# Design review: a minibinder against an Acinetobacter DUF7710 protein

The target was a DUF7710 domain-containing protein from Acinetobacter.

Target sequence: MNDDYIWVIQSSENLNIIGCFIQKNEAEKYIFENKLKCILTKYPVNITVYDWVIQKEFWQPKNDLQRNSKFRARFSSAYLEHEHYFQEL

Starting binder sequence: SLPKKIKEKAKELAKEIKKLGFEFVYFMMKVESRGEIYYVAFIRLKDDPRKVEGDFVVRVPASEEDPDEAAERVKEEFRENIEEFLEELEESEQ

A model of the two together, with the target as the first chain:
């Protein structure tokens, strides 16, 4: 289903993706258990970020240069809902 | 400060919860999202004999104008979530 999302944890230490979770609360549990400094991002399933932003009408390509592989690779988690857990209090 | 006031409210709640036999763990992180700063508070309840645990999360903007009121709202939100969890646990044991 194109409306499915997963929650992805990237470690703040090296930006490695260390896990994917169907439910946000399971990702938060992991962060809590390990006091993890990370970026938690909501990714749509079965679609790239490039195609997702077009589907949501947030942006549209205006020429063929904006459809090539180099341009597609520039679409990142910045367009997606995300939370940066950066400091333990 | 707001984080300190929230911690004080969590300690109040911990006293109530420990009377029910649960271990109580509290943790807070500072989180940035879309240019805004949030405090994200975590509580874990654990009852080893029943092999039960519950995790609870409350978010509050760092920009709250009334820290005392905001901390009280956080405490009450935790209480509501914990009470719902406890009700579900009791029903499952029936």
């Amino acid at each position: 289903m194109n409306d499915d999302y997963i929650w992805v944890i990237q470690s703040s230490e090296n930006l490695n993706i260390i896990g994917c979770f169907i439910q946000k609360n399971e990702a938060e549990k992991y962060i809590f258990e390990n006091k993890l400094k990370c970026i938690l991002t909501k990714y749509p399933v079965n679609i790239t970020v490039y195609d997702w932003v077009i589907q949501k009408e947030f942006w549209q390509p205006k020429n063929d240069l904006q459809r090539n592989s180099k341009f597609r690779a520039r679409f990142s988690s910045a367009y997606l809902e995300h939370e940066h857990y950066f400091q333990e209090l | 400060s707001l984080p300190k006031k929230i911690k004080e409210k969590a300690k109040e709640l911990a006293k109530e919860i420990k009377k029910l036999g649960f271990e109580f763990v509290y943790f807070m992180m500072k989180v940035e999202s879309r240019g805004e700063i949030y405090y994200v508070a975590f509580i874990r309840l654990k009852d080893d004999p029943r092999k039960v645990e519950g995790d609870f999360v409350v978010r509050v903007p760092a920009s709250e104008e009334d820290p005392d009121e905001a901390a009280e709202r956080v405490k009450e939100e935790f209480r509501e979530n914990i009470e719902e969890f406890l009700e579900e646990l009791e029903e499952s044991e029936q």

All structures and effects on binding were computed rather than measured.

## 1. Lysine 30 to alanine

Lys30, in the binder's first strand, formed backbone hydrogen bonds with target Phe86 and Gln87 and packed against both and Leu89. When alanine was introduced here, predicted binding improved, and this variant became the working design.

Ala30 kept the backbone bonds and the packing on target Phe86 and Leu89, although binder Val31, Val40 and Val57 each lost some contact. A methyl group probably suited these hydrophobic neighbors better than a long, charged side chain.

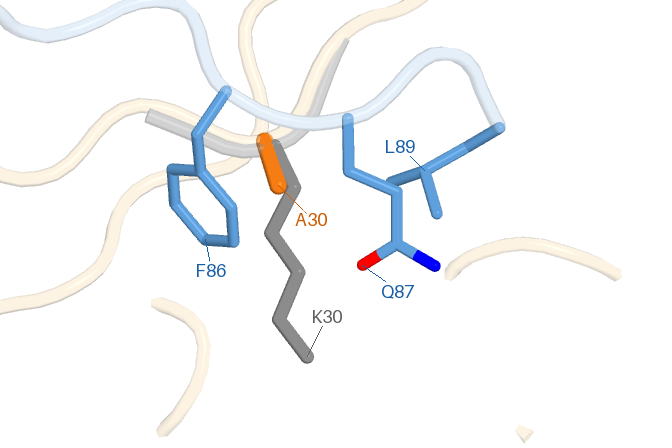
Lysine 30 to alanine, with the old side chain in gray, the new one in orange, and target Phe86, Gln87 and Leu89 in blue. Each close-up shows one of several predicted models, with close polar atoms joined by dashes; a bond that most other predictions lack is treated as absent in the text.

## 2. Valine 57 to isoleucine

Val57, in the binder's third strand, only grazed target Glu28. With isoleucine in place, predicted binding stayed about level, and the working design kept valine.

Ile57 rested against target Glu28 and Phe32. There seemed to be room for the extra carbon, but the added contact brought no clear benefit.

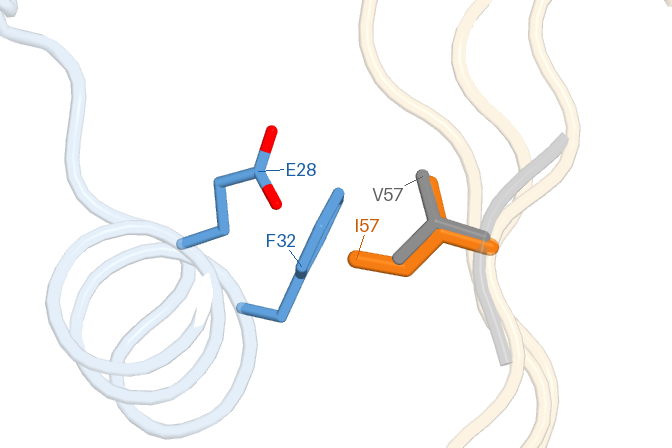
Valine 57 to isoleucine, beside target Glu28 and Phe32.

## 3. Alanine 30 to glutamate

Binder Ala30 paired with the backbone of target Phe86 and Gln87 and touched Phe86 and Leu89. The glutamate variant was predicted to bind far more weakly than the working design and was set aside.

It could not be placed reliably on the target. A plausible cause was the cost of stripping water from a carboxylate beside two hydrophobic side chains.

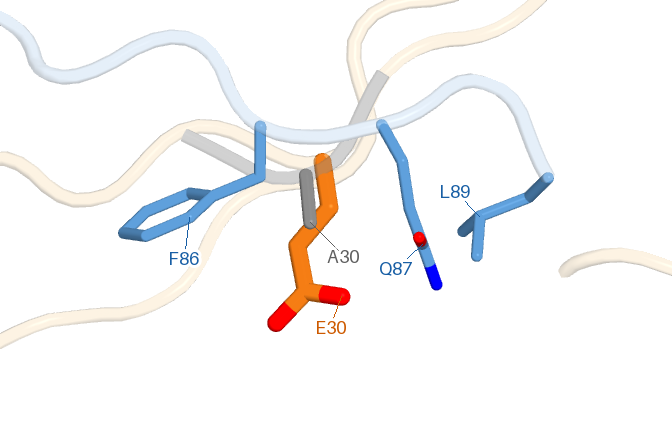
Alanine 30 to glutamate, with target Phe86, Gln87 and Leu89.

## 4. Phenylalanine 27 to arginine

Phe27, in the binder's first strand, lay against target Phe32, Lys35 and Glu88. The change to arginine tightened the binder's modelled hold on the target and joined Ala30 in the working design.

Arg27 still packed against target Phe32 and Lys35, and binder Met29 gained contact with target Phe32. Arginine's long stem may have preserved packing while its tip tolerated water better than a phenyl ring. Its proximity to the positive Lys35 argued against a simple charge explanation.

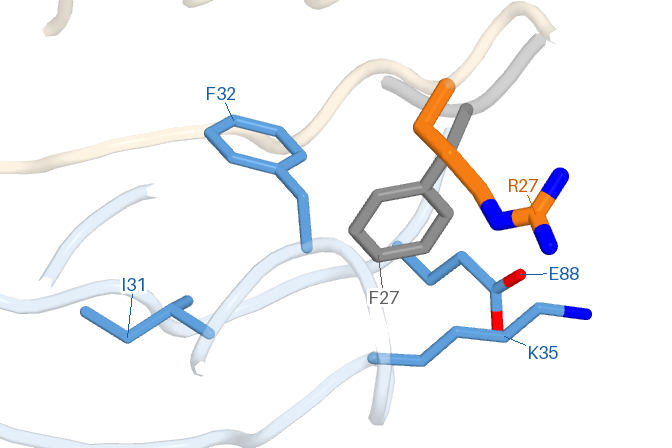
Phenylalanine 27 to arginine, among target Ile31, Phe32, Lys35 and Glu88.

## 5. Methionine 29 to alanine

Met29, in the binder's first strand, reached target Phe32 and Lys35 on one side and Tyr85, Gln87 and Glu88 on the other. Calculations indicated that alanine strongly disfavored complex formation, so methionine stayed.

Ala29 touched only target Phe32. Binder Ala30 also lost its packing on target Leu89, and binder Ser33 and Arg34 lost hydrogen bonds to the target backbone at His82 and Tyr79, respectively. Methionine apparently filled the space between the target's helix and strand, steadying neighboring contacts.

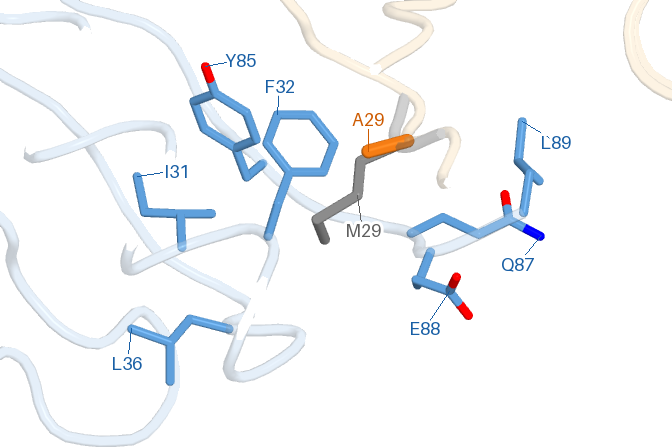
Methionine 29 to alanine, with target residues including Phe32, Tyr85, Gln87 and Glu88.

## 6. Isoleucine 37 to tyrosine

Ile37, in the binder's second strand, leaned on target Phe86. When tyrosine was introduced into the working design, predicted binding was greatly weakened, and the substitution was dropped.

No dependable model of the complex emerged. The larger ring may have crowded target Phe86, which binder Ala30 also contacted.

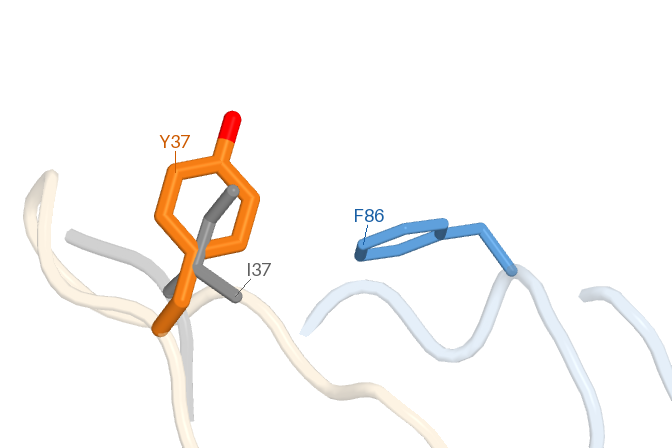
Isoleucine 37 to tyrosine, next to target Phe86.

## 7. Alanine 30 to glutamate, with Arg27 present

Binder Ala30 still bonded to the backbone of target Phe86 and Gln87 and packed against Phe86 and Leu89. With glutamate in place, now alongside binder Arg27, computed binding fell sharply, and alanine was retained.

The binding arrangement was again uncertain. The same result in both backgrounds suggested a local mismatch between the charged side chain and its nonpolar surroundings.

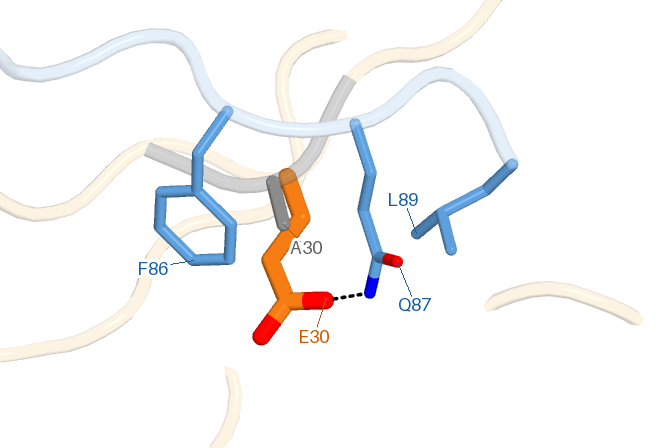
Alanine 30 to glutamate, near target Phe86, Gln87 and Leu89.

## 8. Arginine 34 to valine

Arg34, in a binder loop, hydrogen-bonded to the backbone of target Ala78, Tyr79 and Leu80. The valine variant was expected to bind much more weakly than the working design and was not kept.

Its position on the target was unresolved. Arginine can donate hydrogen bonds to several backbone carbonyls at once, so a short, nonpolar replacement probably released this target loop.

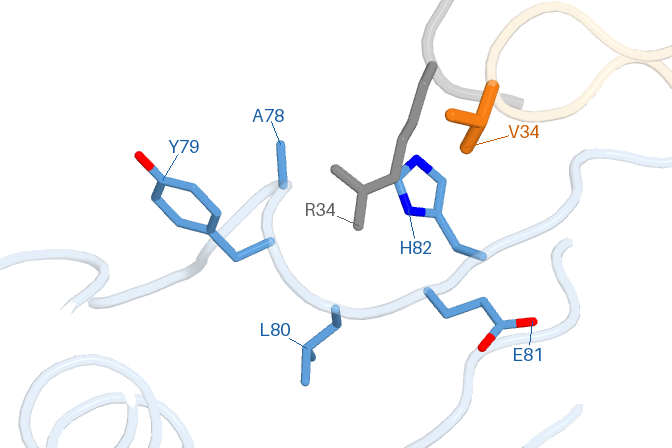
Arginine 34 to valine, with the variant laid onto the earlier design's pose beside target Ala78 through His82.

## 9. Arginine 59 to lysine

Arg59, in the binder's third strand, formed salt bridges with target Glu28 and Glu83, close to the like-charged Lys24. The change to lysine left the predicted hold far looser, and arginine remained.

Lys59 stayed near target Lys24 but bridged only to Glu83, and binder Arg34 lost its bond to target Tyr79. Lysine spans two carboxylates less readily than arginine, though that alone did not establish why the drop was so large.

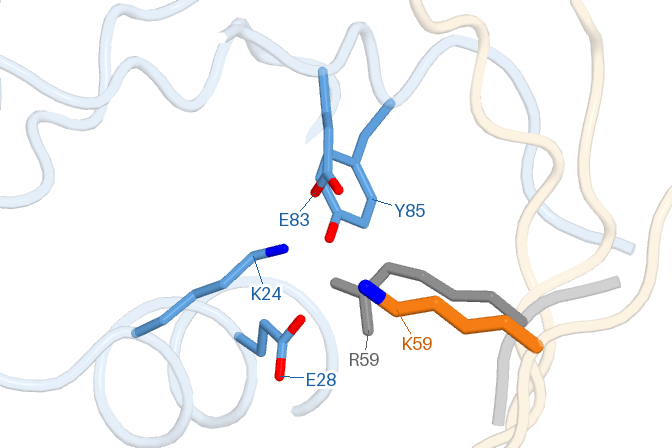
Arginine 59 to lysine, with target Lys24, Glu28, Glu83 and Tyr85.

## 10. Methionine 29 to serine

Binder Met29 sat among target Phe32, Lys35, Tyr85, Gln87 and Glu88. Serine was calculated to disfavor the complex heavily and was not carried forward.

The binder shifted on the target, its Ser29 touched only target Tyr85, and its Arg34 lost the bond to target Tyr79. Like alanine, serine was probably too short to fill the site, and its hydroxyl offered little to aromatic neighbors.

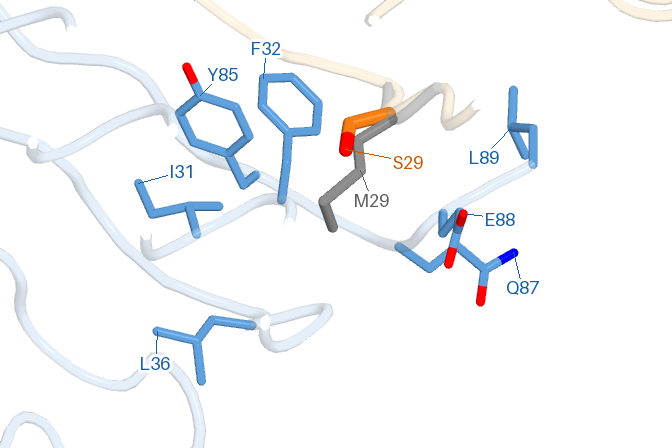
Methionine 29 to serine, with target residues including Phe32, Leu36 and Tyr85.

## 11. Alanine 30 to glycine

Binder Ala30 combined backbone bonds to target Phe86 and Gln87 with packing on Phe86 and Leu89. When glycine was introduced, modelled binding weakened, and the working design was unchanged.

Gly30 kept the backbone bonds but lost the packing, and binder Arg34 no longer bonded to target Tyr79. Alanine's methyl group therefore seemed useful in itself, although glycine's flexibility may also have loosened the strand.

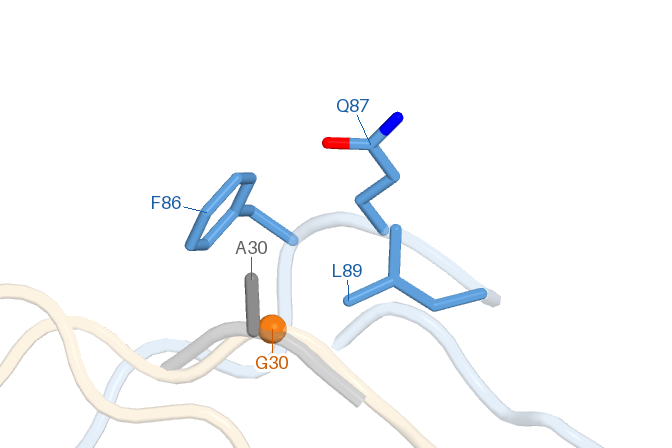
Alanine 30 to glycine, opposite target Phe86, Gln87 and Leu89.

## 12. Valine 31 to glycine

Val31, in the binder's first strand, contacted target Glu83 and Tyr85. With glycine in place, predicted binding fell steeply, so valine was kept.

The variant had no trustworthy bound structure. Valine favors strand geometry, and removing its side chain likely cost both packing and rigidity where the two proteins' strands paired.

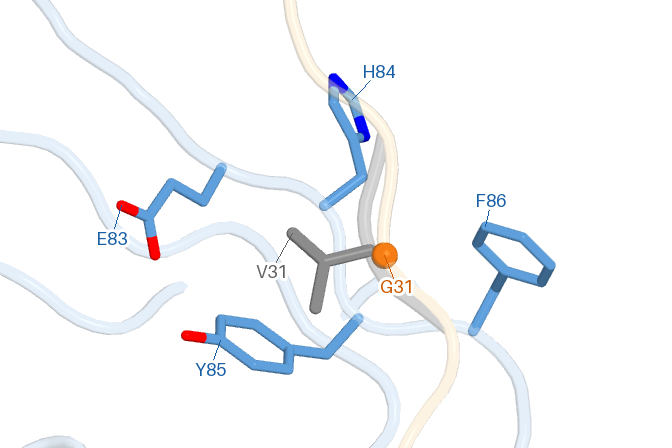
Valine 31 to glycine, alongside target Glu83, His84, Tyr85 and Phe86.

## 13. Methionine 29 to leucine

Binder Met29 stretched between target Phe32 and Lys35 and the target strand residues Tyr85, Gln87 and Glu88. The leucine variant was predicted to bind far more weakly than the working design and was discarded.

Its contacts could not be assigned with confidence. Leucine is hydrophobic and similar in size, so the site may have depended on methionine's flexible, unbranched shape.

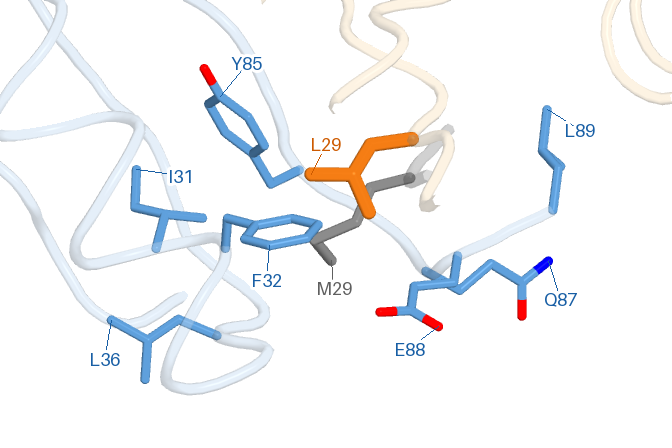
Methionine 29 to leucine, with target residues including Phe32, Leu36, Tyr85 and Glu88.

## 14. Glutamate 53 to asparagine

Glu53, in the binder's third strand, made a salt bridge with target Lys29 while lying near the negative target Glu33. The change to asparagine loosened the computed hold, and glutamate stayed.

Asn53 made no persistent contact with the target. The lost attraction had presumably outweighed any repulsion from target Glu33.

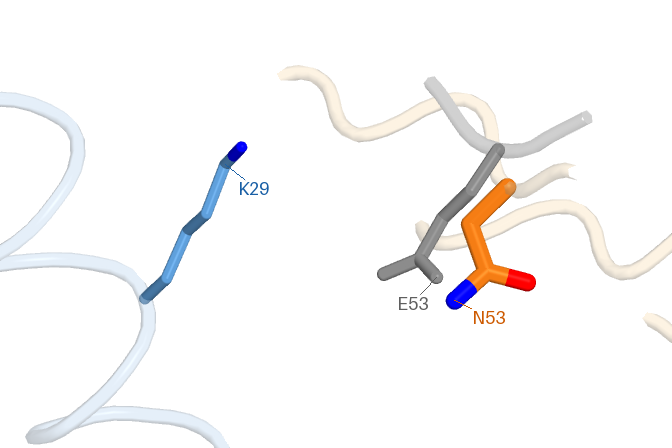
Glutamate 53 to asparagine, near target Lys29.

## 15. Methionine 29 to histidine

Binder Met29 packed against target Phe32, Lys35, Tyr85, Gln87 and Glu88. Calculations indicated that histidine strongly disfavored association, and methionine was again retained.

No convincing placement was obtained. A rigid, polar ring probably could not follow methionine's path, consistent with a site sensitive to both length and shape.

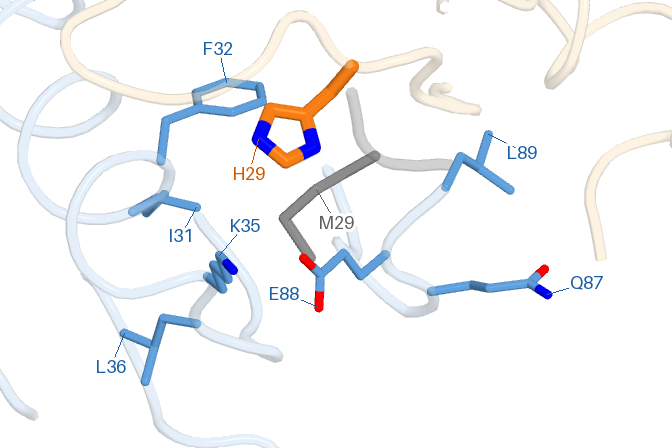
Methionine 29 to histidine, with the variant laid onto the earlier design's pose near target Phe32, Lys35, Gln87 and Glu88.

## 16. Arginine 59 to glycine

Binder Arg59 paired with the charges of target Glu28 and Glu83, near target Lys24. When glycine was introduced, predicted binding was essentially unchanged, and the working design kept arginine.

Gly59 had no lasting target contact, and binder Arg34 lost its bond to target Tyr79. Neither that bond nor the salt bridges thus appeared essential. The contacts did not explain why glycine was tolerated when lysine was so costly.

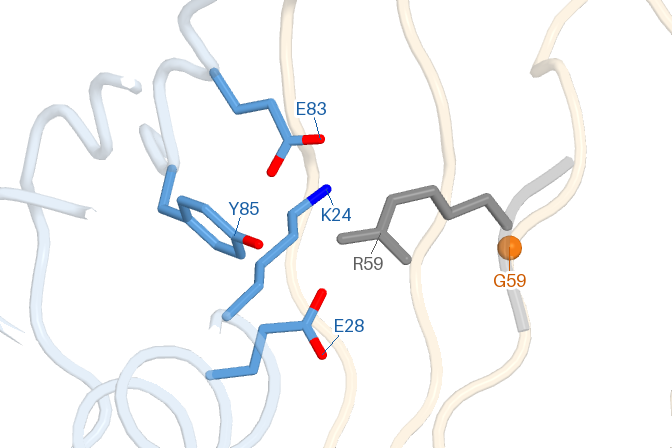
Arginine 59 to glycine, with target Lys24, Glu28, Glu83 and Tyr85.

## 17. Aspartate 55 to tryptophan

Asp55, in the binder's third strand, made only marginal contact with target Lys29. With tryptophan in place, predicted binding rose, and the substitution entered the working design.

Trp55 hydrogen-bonded to the backbone of target Asn25 and lay against Glu26 and Lys29. Binder Arg44 was also no longer close to the like-charged target Lys29. The indole probably helped by covering helix surface beyond aspartate's reach while supplying a hydrogen-bond donor.

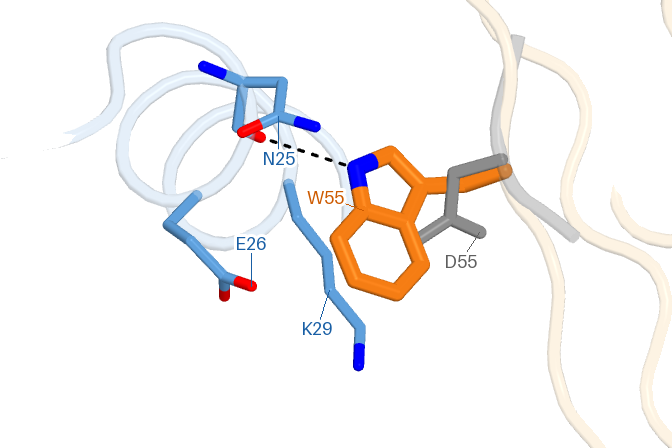
Aspartate 55 to tryptophan, against target Asn25, Glu26 and Lys29.

## The final design

Variant 17 was the best overall, combining lysine 30 to alanine, phenylalanine 27 to arginine and aspartate 55 to tryptophan. It was predicted to bind far better than the starting design, with a confidently modelled interface.

Final binder sequence: SLPKKIKEKAKELAKEIKKLGFEFVYRMMAVESRGEIYYVAFIRLKDDPRKVEGWFVVRVPASEEDPDEAAERVKEEFRENIEEFLEELEESEQ

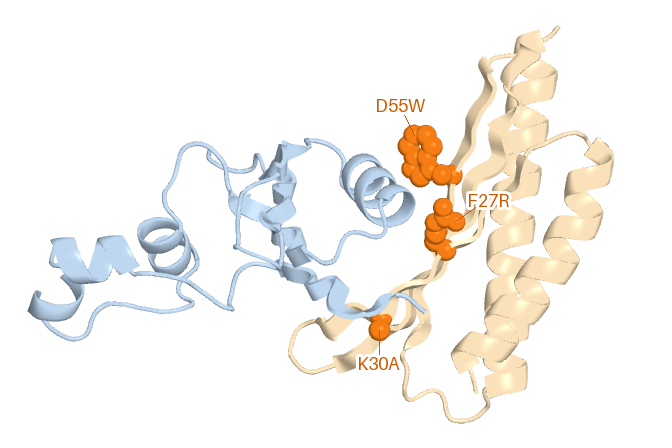
The final complex, with the target in pale blue, the binder in pale orange and the side chains that differ from the start as orange spheres.

## What this target wants from a binder

The predictions favored a binder strand paired with the target's C-terminal strand through the backbones of binder Met28, Ala30 and Glu32. Along it, they preferred methionine at 29, between target Phe32 and Tyr85; alanine at 30, beside target Phe86 and Leu89; and valine over glycine at 31. They also favored binder Arg34 bonding to the target loop around Ala78, and the aliphatic binder Ile37 against target Phe86.

Facing the target helix, the predictions favored three long or large binder side chains: Arg27 against target Phe32, Glu53 paired with target Lys29, and Trp55 over target Asn25, Glu26 and Lys29. Binder position 57 accepted valine or isoleucine, and 59 accepted arginine or glycine.

The binder substitutions to avoid most, by predicted cost, were alanine, serine, leucine or histidine at 29, glutamate at 30, glycine at 31, valine at 34, tyrosine at 37 and lysine at 59. Glycine at 30 and asparagine at 53 carried smaller but clear penalties. As leucine at 29 and lysine at 59 showed, chemical similarity did not guarantee that predicted binding would be preserved.